# Designing a minibinder against Mini-ribonuclease 3

The target is Mini-ribonuclease 3 from a Bacillota bacterium.

Target sequence: MGLLDDENRGVDPSAMAPLVLAYVGDAVFELHVRTLTATEMNGPLKELHRHTVELVRASSQARMAHAIEPILEPDEHDVWRRARNAKSSTHPRSADVLEYRHSTAFEAVLGYLHLCGRTERLQTLLCAALKEANGQDEM

Starting binder sequence: SEERFYNVTRAASHYPQDLDDAKEILQALKDVEAELIAAGNTIMAAIAKGMIAKMEFHINFLKEEQ

Here is the predicted structure of the unmutated complex.
Amino acid sequence: MGLLDDENRGVDPSAMAPLVLAYVGDAVFELHVRTLTATEMNGPLKELHRHTVELVRASSQARMAHAIEPILEPDEHDVWRRARNAKSSTHPRSADVLEYRHSTAFEAVLGYLHLCGRTERLQTLLCAALKEANGQDEM
Amino acid sequence: SEERFYNVTRAASHYPQDLDDAKEILQALKDVEAELIAAGNTIMAAIAKGMIAKMEFHINFLKEEQ
Repeated sequence: MGLLDDENRGVDPSAMAPLVLAYVGDAVFELHVRTLTATEMNGPLKELHRHTVELVRASSQARMAHAIEPILEPDEHDVWRRARNAKSSTHPRSADVLEYRHSTAFEAVLGYLHLCGRTERLQTLLCAALKEANGQDEM
Repeated sequence: SEERFYNVTRAASHYPQDLDDAKEILQALKDVEAELIAAGNTIMAAIAKGMIAKMEFHINFLKEEQ
């Protein structure tokens, strides 16, 4: 039986708390959206911000979460389930609790993949998520 | 304190559409920053300070849309 080298204090993303994974995934997704917005749109900062908000808000992420759920691999499903079931102590009063839970699952999977260094897989899921947000036909 | 940090920063990052919710989240960010400073966690406090600026921008955006 081999032992992992715990002296390196390496972090196993599959063992990280769902809220920490979602914390990372939030930044990953917003960076991606802001990058697309800045490079694909021209306009005043207010219009770029409006477009960013429409994509990153919990209701949009909940729809994206549903779009990618069918293509998740087993380890991603485990992260998703843990994150969706995590008890949230804080959310905006006007927010839909189910949407907030699904947005947490979405972000946790993105954070998980990022921390694993699985860049191509992460990009695949981001593309699938944004197809749903844009209403484009699946191919 | 760290749990509040994660919860509040995520709430802020979703850009609440209700102005009162946004103001409440801004105050929570300020409270968390103060707690982190008192605890000597200067890195997380700096992150909270950056989120405060982002939320202030978003609140101004919401005011102009209304």

All structures and outcomes described here are computed predictions, and none comes from an experiment.

## The first two helices and the target's Tyr23 and Ser88–Ser94 loop

The first variant, R10L in the binder's first helix, leaves predicted binding about the same. Arg10 lies against target Ala22, Tyr23 and Thr104, hydrogen-bonds to Thr104 and forms a salt bridge with Glu107. Leucine has no polar tip and keeps only the Ala22 contact. A distant salt bridge appears between binder Glu64 and target Lys46, but the contacts do not clearly explain why so large a loss is tolerated. The starting design remains the parent, the best design so far and the base for the next variant.

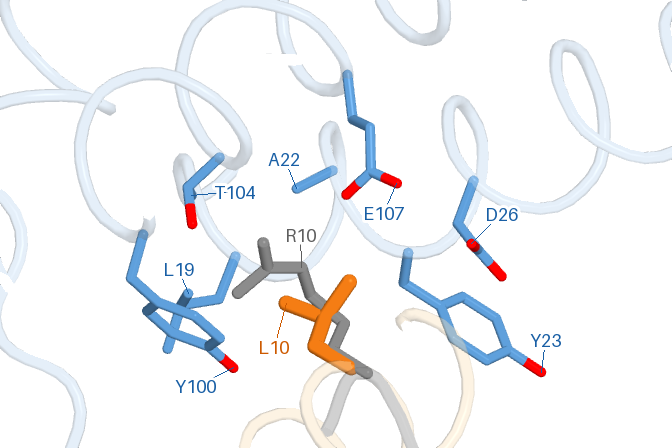
R10L, with the old side chain in gray, the new one in orange and target residues, including Ala22, Tyr23, Thr104 and Glu107, in blue. The close-ups each come from a single predicted structure, whose polar contacts are dashed; only those that persist from model to model count as bonds in the text.

N7S, D21E and A46G together make no real difference to the calculation and are not kept. Binder position 7 trades contact with target Thr90 for a hydrogen bond to Ser89. In the second helix, Glu21 gives up the aspartate's contact with target Pro92, reaches Arg93 and still hydrogen-bonds to Ser94. Binder position 46 makes no lasting contact either way. The target loop seems to accept more than one arrangement of polar partners.

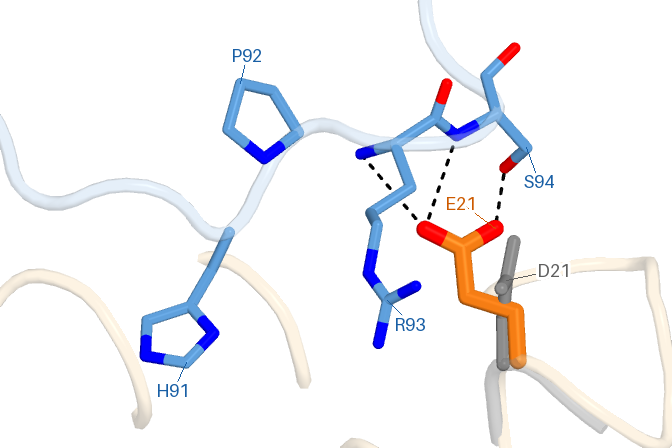
D21E beside target Pro92, Arg93 and Ser94.

With E3D, Y6E and K54V, predicted binding is weaker, so the parent stands. Binder Tyr6 covers target Val20 and Tyr23, whereas glutamate only grazes Leu19, its charge a poor match for that nonpolar patch. In the third helix, Val54 loses the lysine's salt bridge to target Glu30. Position 3 stays clear of the target. Either loss could account for the result.

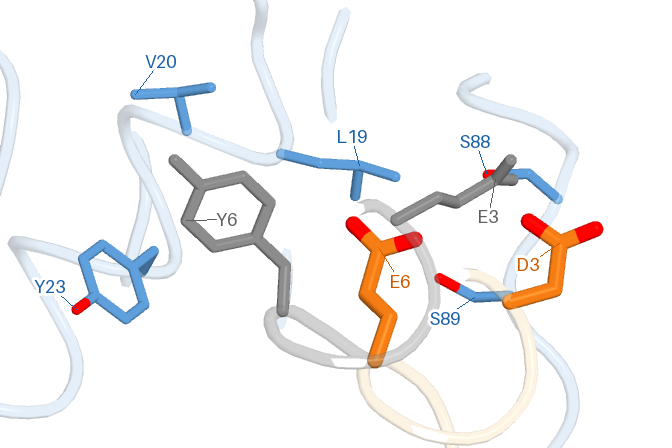
Y6E and E3D near target Leu19, Val20 and Tyr23.

Y6F alone is neither favored nor disfavored, and is set aside. Phenylalanine rests on target Val20 and Tyr23 just as tyrosine does, which suggests that the hydroxyl contributes little here.

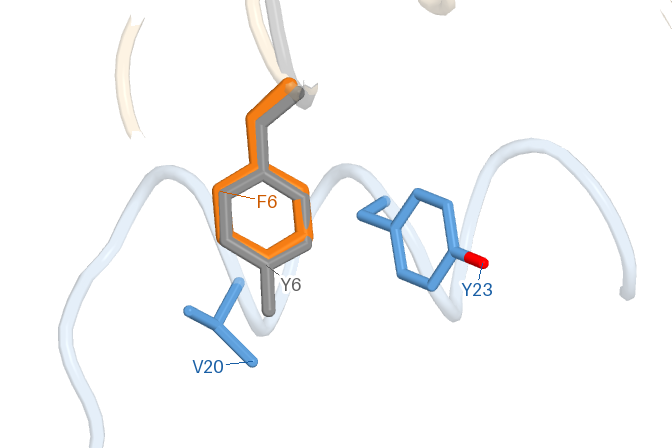
Y6F with target Val20 and Tyr23.

Predicted binding also holds steady with D21Y, which is not adopted. Binder Asp21 touches target Pro92 and hydrogen-bonds to both the backbone and side chain of Ser94. Tyrosine gives these up and leans on Arg93, while binder Ala11 loses its backbone hydrogen bond to target Tyr100. The new packing may offset the missing polar contacts.

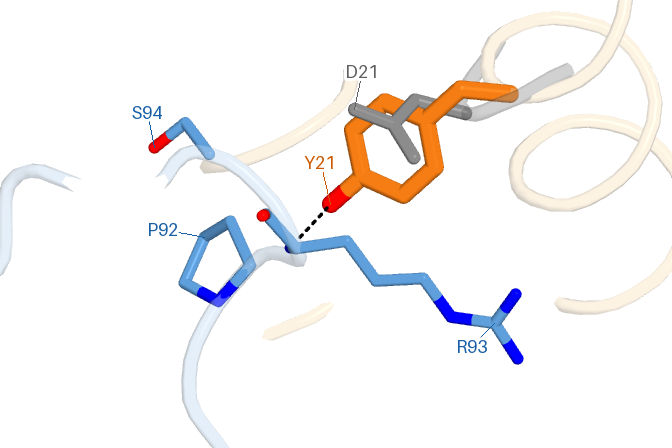
D21Y next to target Pro92, Arg93 and Ser94.

The pair Y6L and A11G comes out level with the parent and is dropped. Binder Leu6 keeps target Val20 and Tyr23 and adds Leu19, so a nonpolar side chain apparently need not be aromatic to serve here. Gly11 only brushes target Tyr100, where alanine made a backbone hydrogen bond. Binder Arg10 also loses its salt bridge to target Glu107, again without an evident net cost.

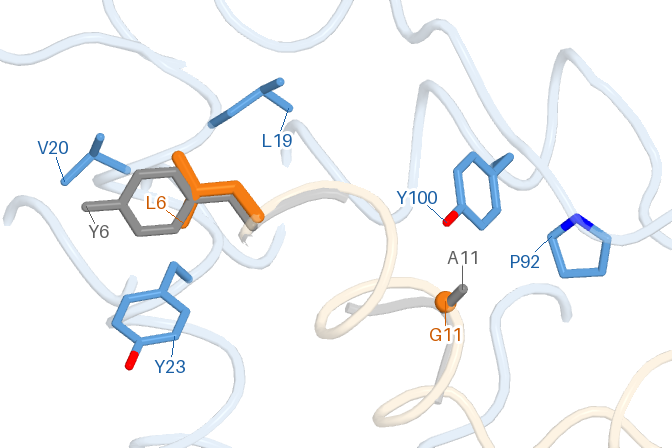
Y6L and A11G with target Leu19, Val20, Tyr23, Pro92 and Tyr100.

## The third helix and the acidic contacts

The calculation strongly disfavors F5W with H58L, and both are discarded. In the parent, binder Phe5 sits against target Tyr23, and His58 in the third helix hydrogen-bonds to target His49. The variant cannot be placed reliably on the target, so there are no new contacts to read. Tryptophan may be too bulky, and leucine cannot make the histidine's hydrogen bond, but the two effects are not separated.

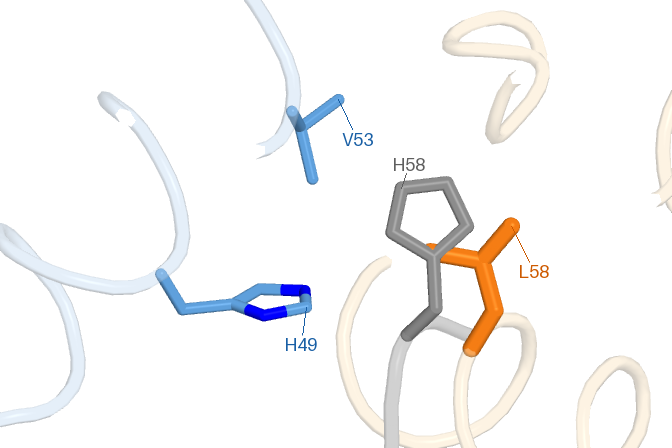
H58L near target His49 and Val53.

E24D, in the second helix, has no appreciable effect on predicted binding, and Glu24 stays. The shorter aspartate still forms the salt bridge with target Arg93, so in this setting either acid can reach.

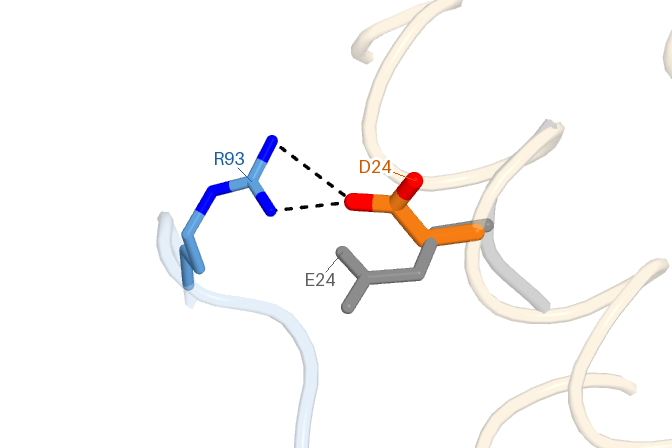
E24D opposite target Arg93.

Combining K54L and E65R weakens predicted binding, and the parent is retained. Binder Lys54 pairs with target Glu30, though it also lies near the like-charged Arg34. Leucine loses the pairing and scarcely reaches Arg34. At the end of the third helix, Glu65's salt bridge to target Lys46 gives way to an arginine close to target Arg50. Both substitutions remove an attraction, and the second plausibly adds repulsion.

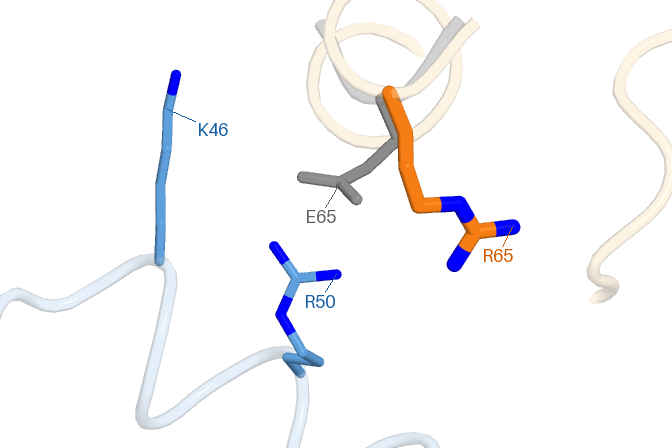
E65R facing target Lys46 and Arg50.

## Along the first helix

A11M is favored by the calculation and becomes the new parent. Binder Ala11 offers only its backbone hydrogen bond to target Tyr100. Methionine keeps that bond and extends to target His91 and Pro92. Since it is the only substitution, the gain belongs to it, probably because a long, flexible, nonpolar side chain fills space against the loop that alanine leaves empty.

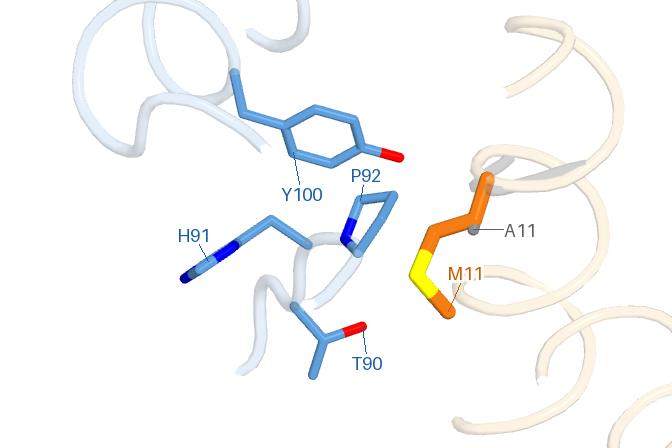
A11M among target Thr90, His91, Pro92 and Tyr100.

Adding T9V, E35D and G50A gives stronger predicted binding, and all three are carried forward. Binder Thr9 hardly meets target Tyr23, while valine, with a methyl in place of the hydroxyl, settles against it. Binder positions 35 and 50 have no persistent target contact, although alanine generally supports a helix better than glycine. Better packing and a firmer third helix are both plausible causes, and the variant does not distinguish them.

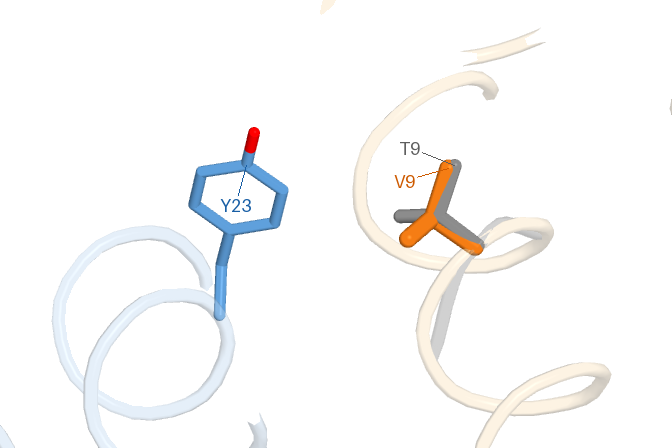
T9V beside target Tyr23.

Next come E2N and A22S, which the calculation favors and which both enter the parent. Neither binder position holds a contact with the target before or after. Elsewhere, binder Arg10 gains contact with target Asp26, while binder Tyr15 loses its hydrogen bonds to target Glu30 and Arg34 and its packing against Glu30. These shifts do not explain the gain, which may be indirect.

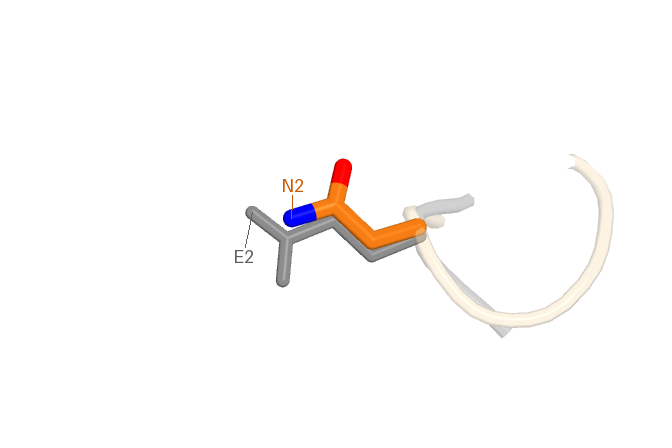
E2N, with no target residue close enough to be drawn.

Predicted binding is much weaker with M11F and K54L, so neither is taken up. Binder Phe11 keeps methionine's contacts with target His91 and Pro92 and adds Thr90 and Tyr100. However, binder Asn7, which in this parent hydrogen-bonds to the backbone of target Ser88 and Thr90 and touches Ser89, loses those interactions. The rigid ring may displace the loop. Lys54 no longer bridges to target Glu30 in this parent, so leucine only removes a charge near Arg34, but its share of the damage remains unknown.

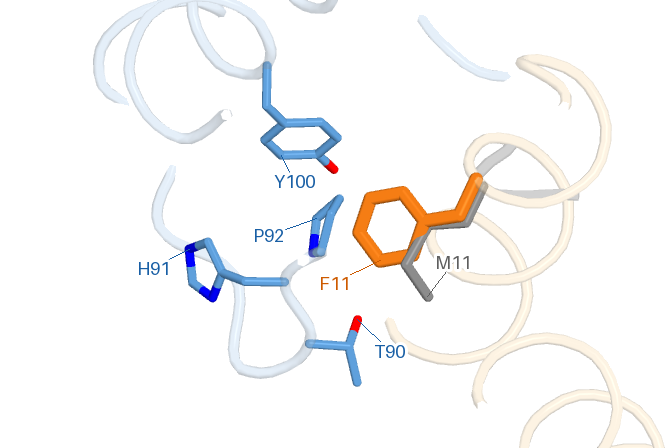
M11F with target Thr90, His91, Pro92 and Tyr100.

The variant carrying N7L, D21S and E24D is heavily disfavored and leaves the parent in place. Binder Leu7 retains only target Leu19, as its side chain cannot hydrogen-bond to the loop backbone. Ser21 loses target Pro92 and Ser94, and Asp24 no longer reaches Arg93. Binder Asp18 and Ile25 also come away from the loop. Each substituted position tolerated a change earlier, including this same E24D, so the likely problem is releasing several holds on one loop at once.

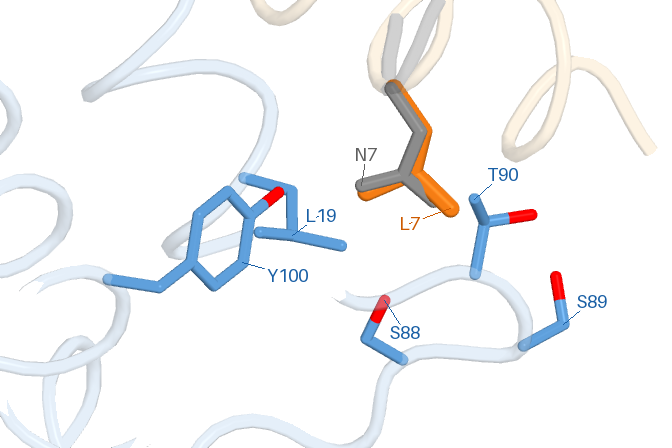
N7L near target Leu19, Ser88, Ser89 and Thr90.

## The target's Leu45–Arg50 stretch and the binder's connecting loop

F57H with E65Y is disfavored by the calculation and is not kept. Binder Phe57 spans target Leu45 and His49, but the smaller, more polar histidine keeps only His49. Glu65, now paired with both target Lys46 and Arg50, becomes a tyrosine with no stable contact. The lost nonpolar cover and the lost charge pairing may both contribute.

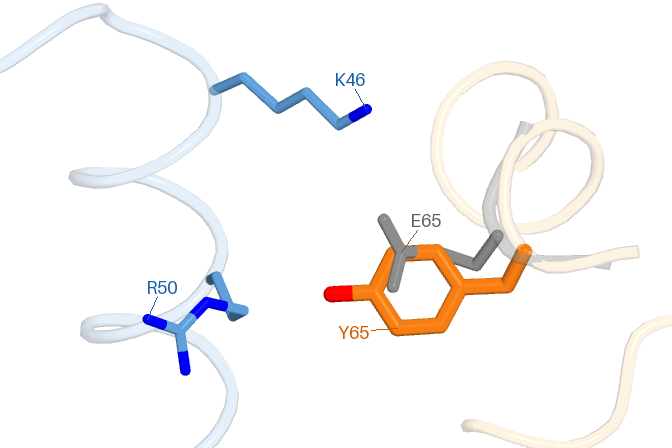
E65Y near target Lys46 and Arg50.

P16I, D18E and F61Y together weaken predicted binding sharply, and the parent is unchanged. The local contacts look harmless. Binder Ile16 meets target Pro92 more fully than proline does, Glu18 adds a hydrogen bond to target Ser94, and Tyr61 keeps phenylalanine's contacts with target Lys46, His49 and Arg50. Yet binder Asp21 stops packing against target Pro92 and Ser94, and binder Asn7 leaves target Ser89. Removing proline may loosen the loop connecting the binder's first two helices, though that is an inference.

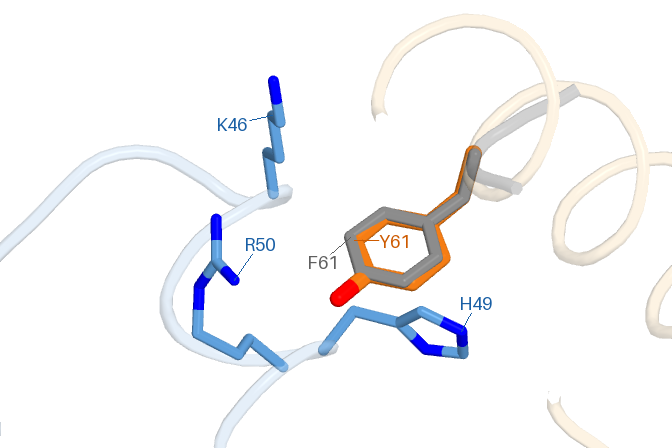
F61Y against target Lys46, His49 and Arg50.

For S13N, D18K and I25T, predicted binding is far weaker, and the substitutions are rejected. Binder Asn13 keeps serine's hydrogen bond to target Asp26 and adds packing there. Lys18 only skims target Ser94, where aspartate rested, and Thr25 loses isoleucine's contact with target Pro92. Binder Asn7 and Asp21 also lose hydrogen bonds to the target's backbone. A looser hold on the target loop is a plausible cause, and the return of binder Lys54's salt bridge to target Glu30 does not make up for the losses.

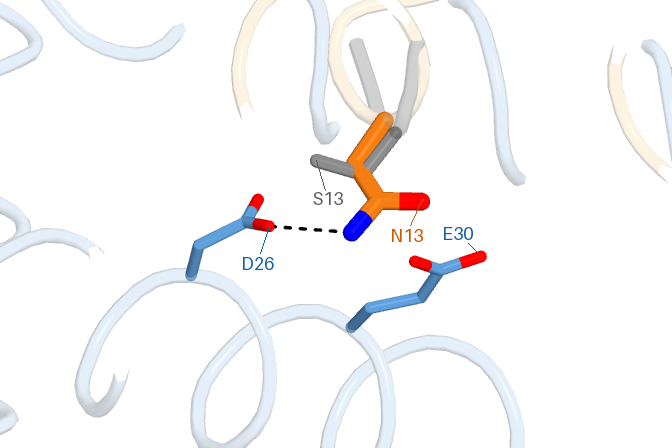
S13N with target Asp26 and Glu30.

## The whole interface

The best design overall carries A11M, T9V, E35D, G50A, E2N and A22S. Its predicted binding is much stronger than the starting design's, and its interface is modelled with confidence.

Final binder sequence: SNERFYNVVRMASHYPQDLDDSKEILQALKDVEADLIAAGNTIMAAIAKAMIAKMEFHINFLKEEQ

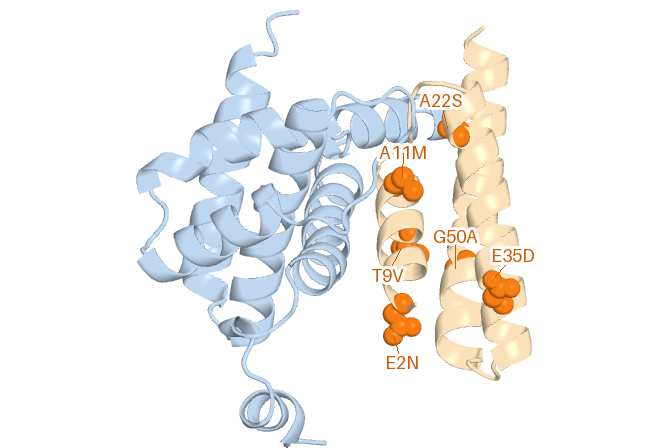
The final complex, with the target in pale blue, the binder in pale orange and the side chains that differ from the start as orange spheres.

The predictions favor nonpolar cover for target Leu19, Val20 and Tyr23, supplied by binder Phe5, Tyr6 and Val9. Position 6 accepts tyrosine, phenylalanine or leucine, while glutamate appears only in a disfavored variant. Alongside, binder Arg10, Ser13 and His14 provide polar partners for target Asp26, Gln61, Tyr100, Thr104 and Glu107, although Arg10 is replaceable in the starting design.

At the target's Ser88–Ser94 loop, the predictions favor methionine at binder position 11, the only gain traced to a single substitution. Around it, the best design uses Asn7 and Asp21 for hydrogen bonds, Asp18 and Ile25 for packing, and an acid at position 24 for target Arg93. Every disfavored variant that still has a reliable model and a large predicted drop loses contacts with this loop, even when it gains others.

On the third helix, the calculation favors keeping Phe57 and Phe61 over the target's Leu45–Arg50 stretch, His58 beside target His49, and an acid at position 65 facing target Lys46 and Arg50. Lys54 is also worth retaining, since every variant replacing it is disfavored. Support for these choices comes from combined substitutions, so it is less direct.

The predictions argue against a positive charge at binder position 65, against loosening several loop contacts together, and for caution with Phe11, Trp5 or the loss of Pro16. Extra contacts alone are a poor guide: binder Tyr15's hydrogen bond to target Glu30 is absent from the best design and returns in all five disfavored variants made from it.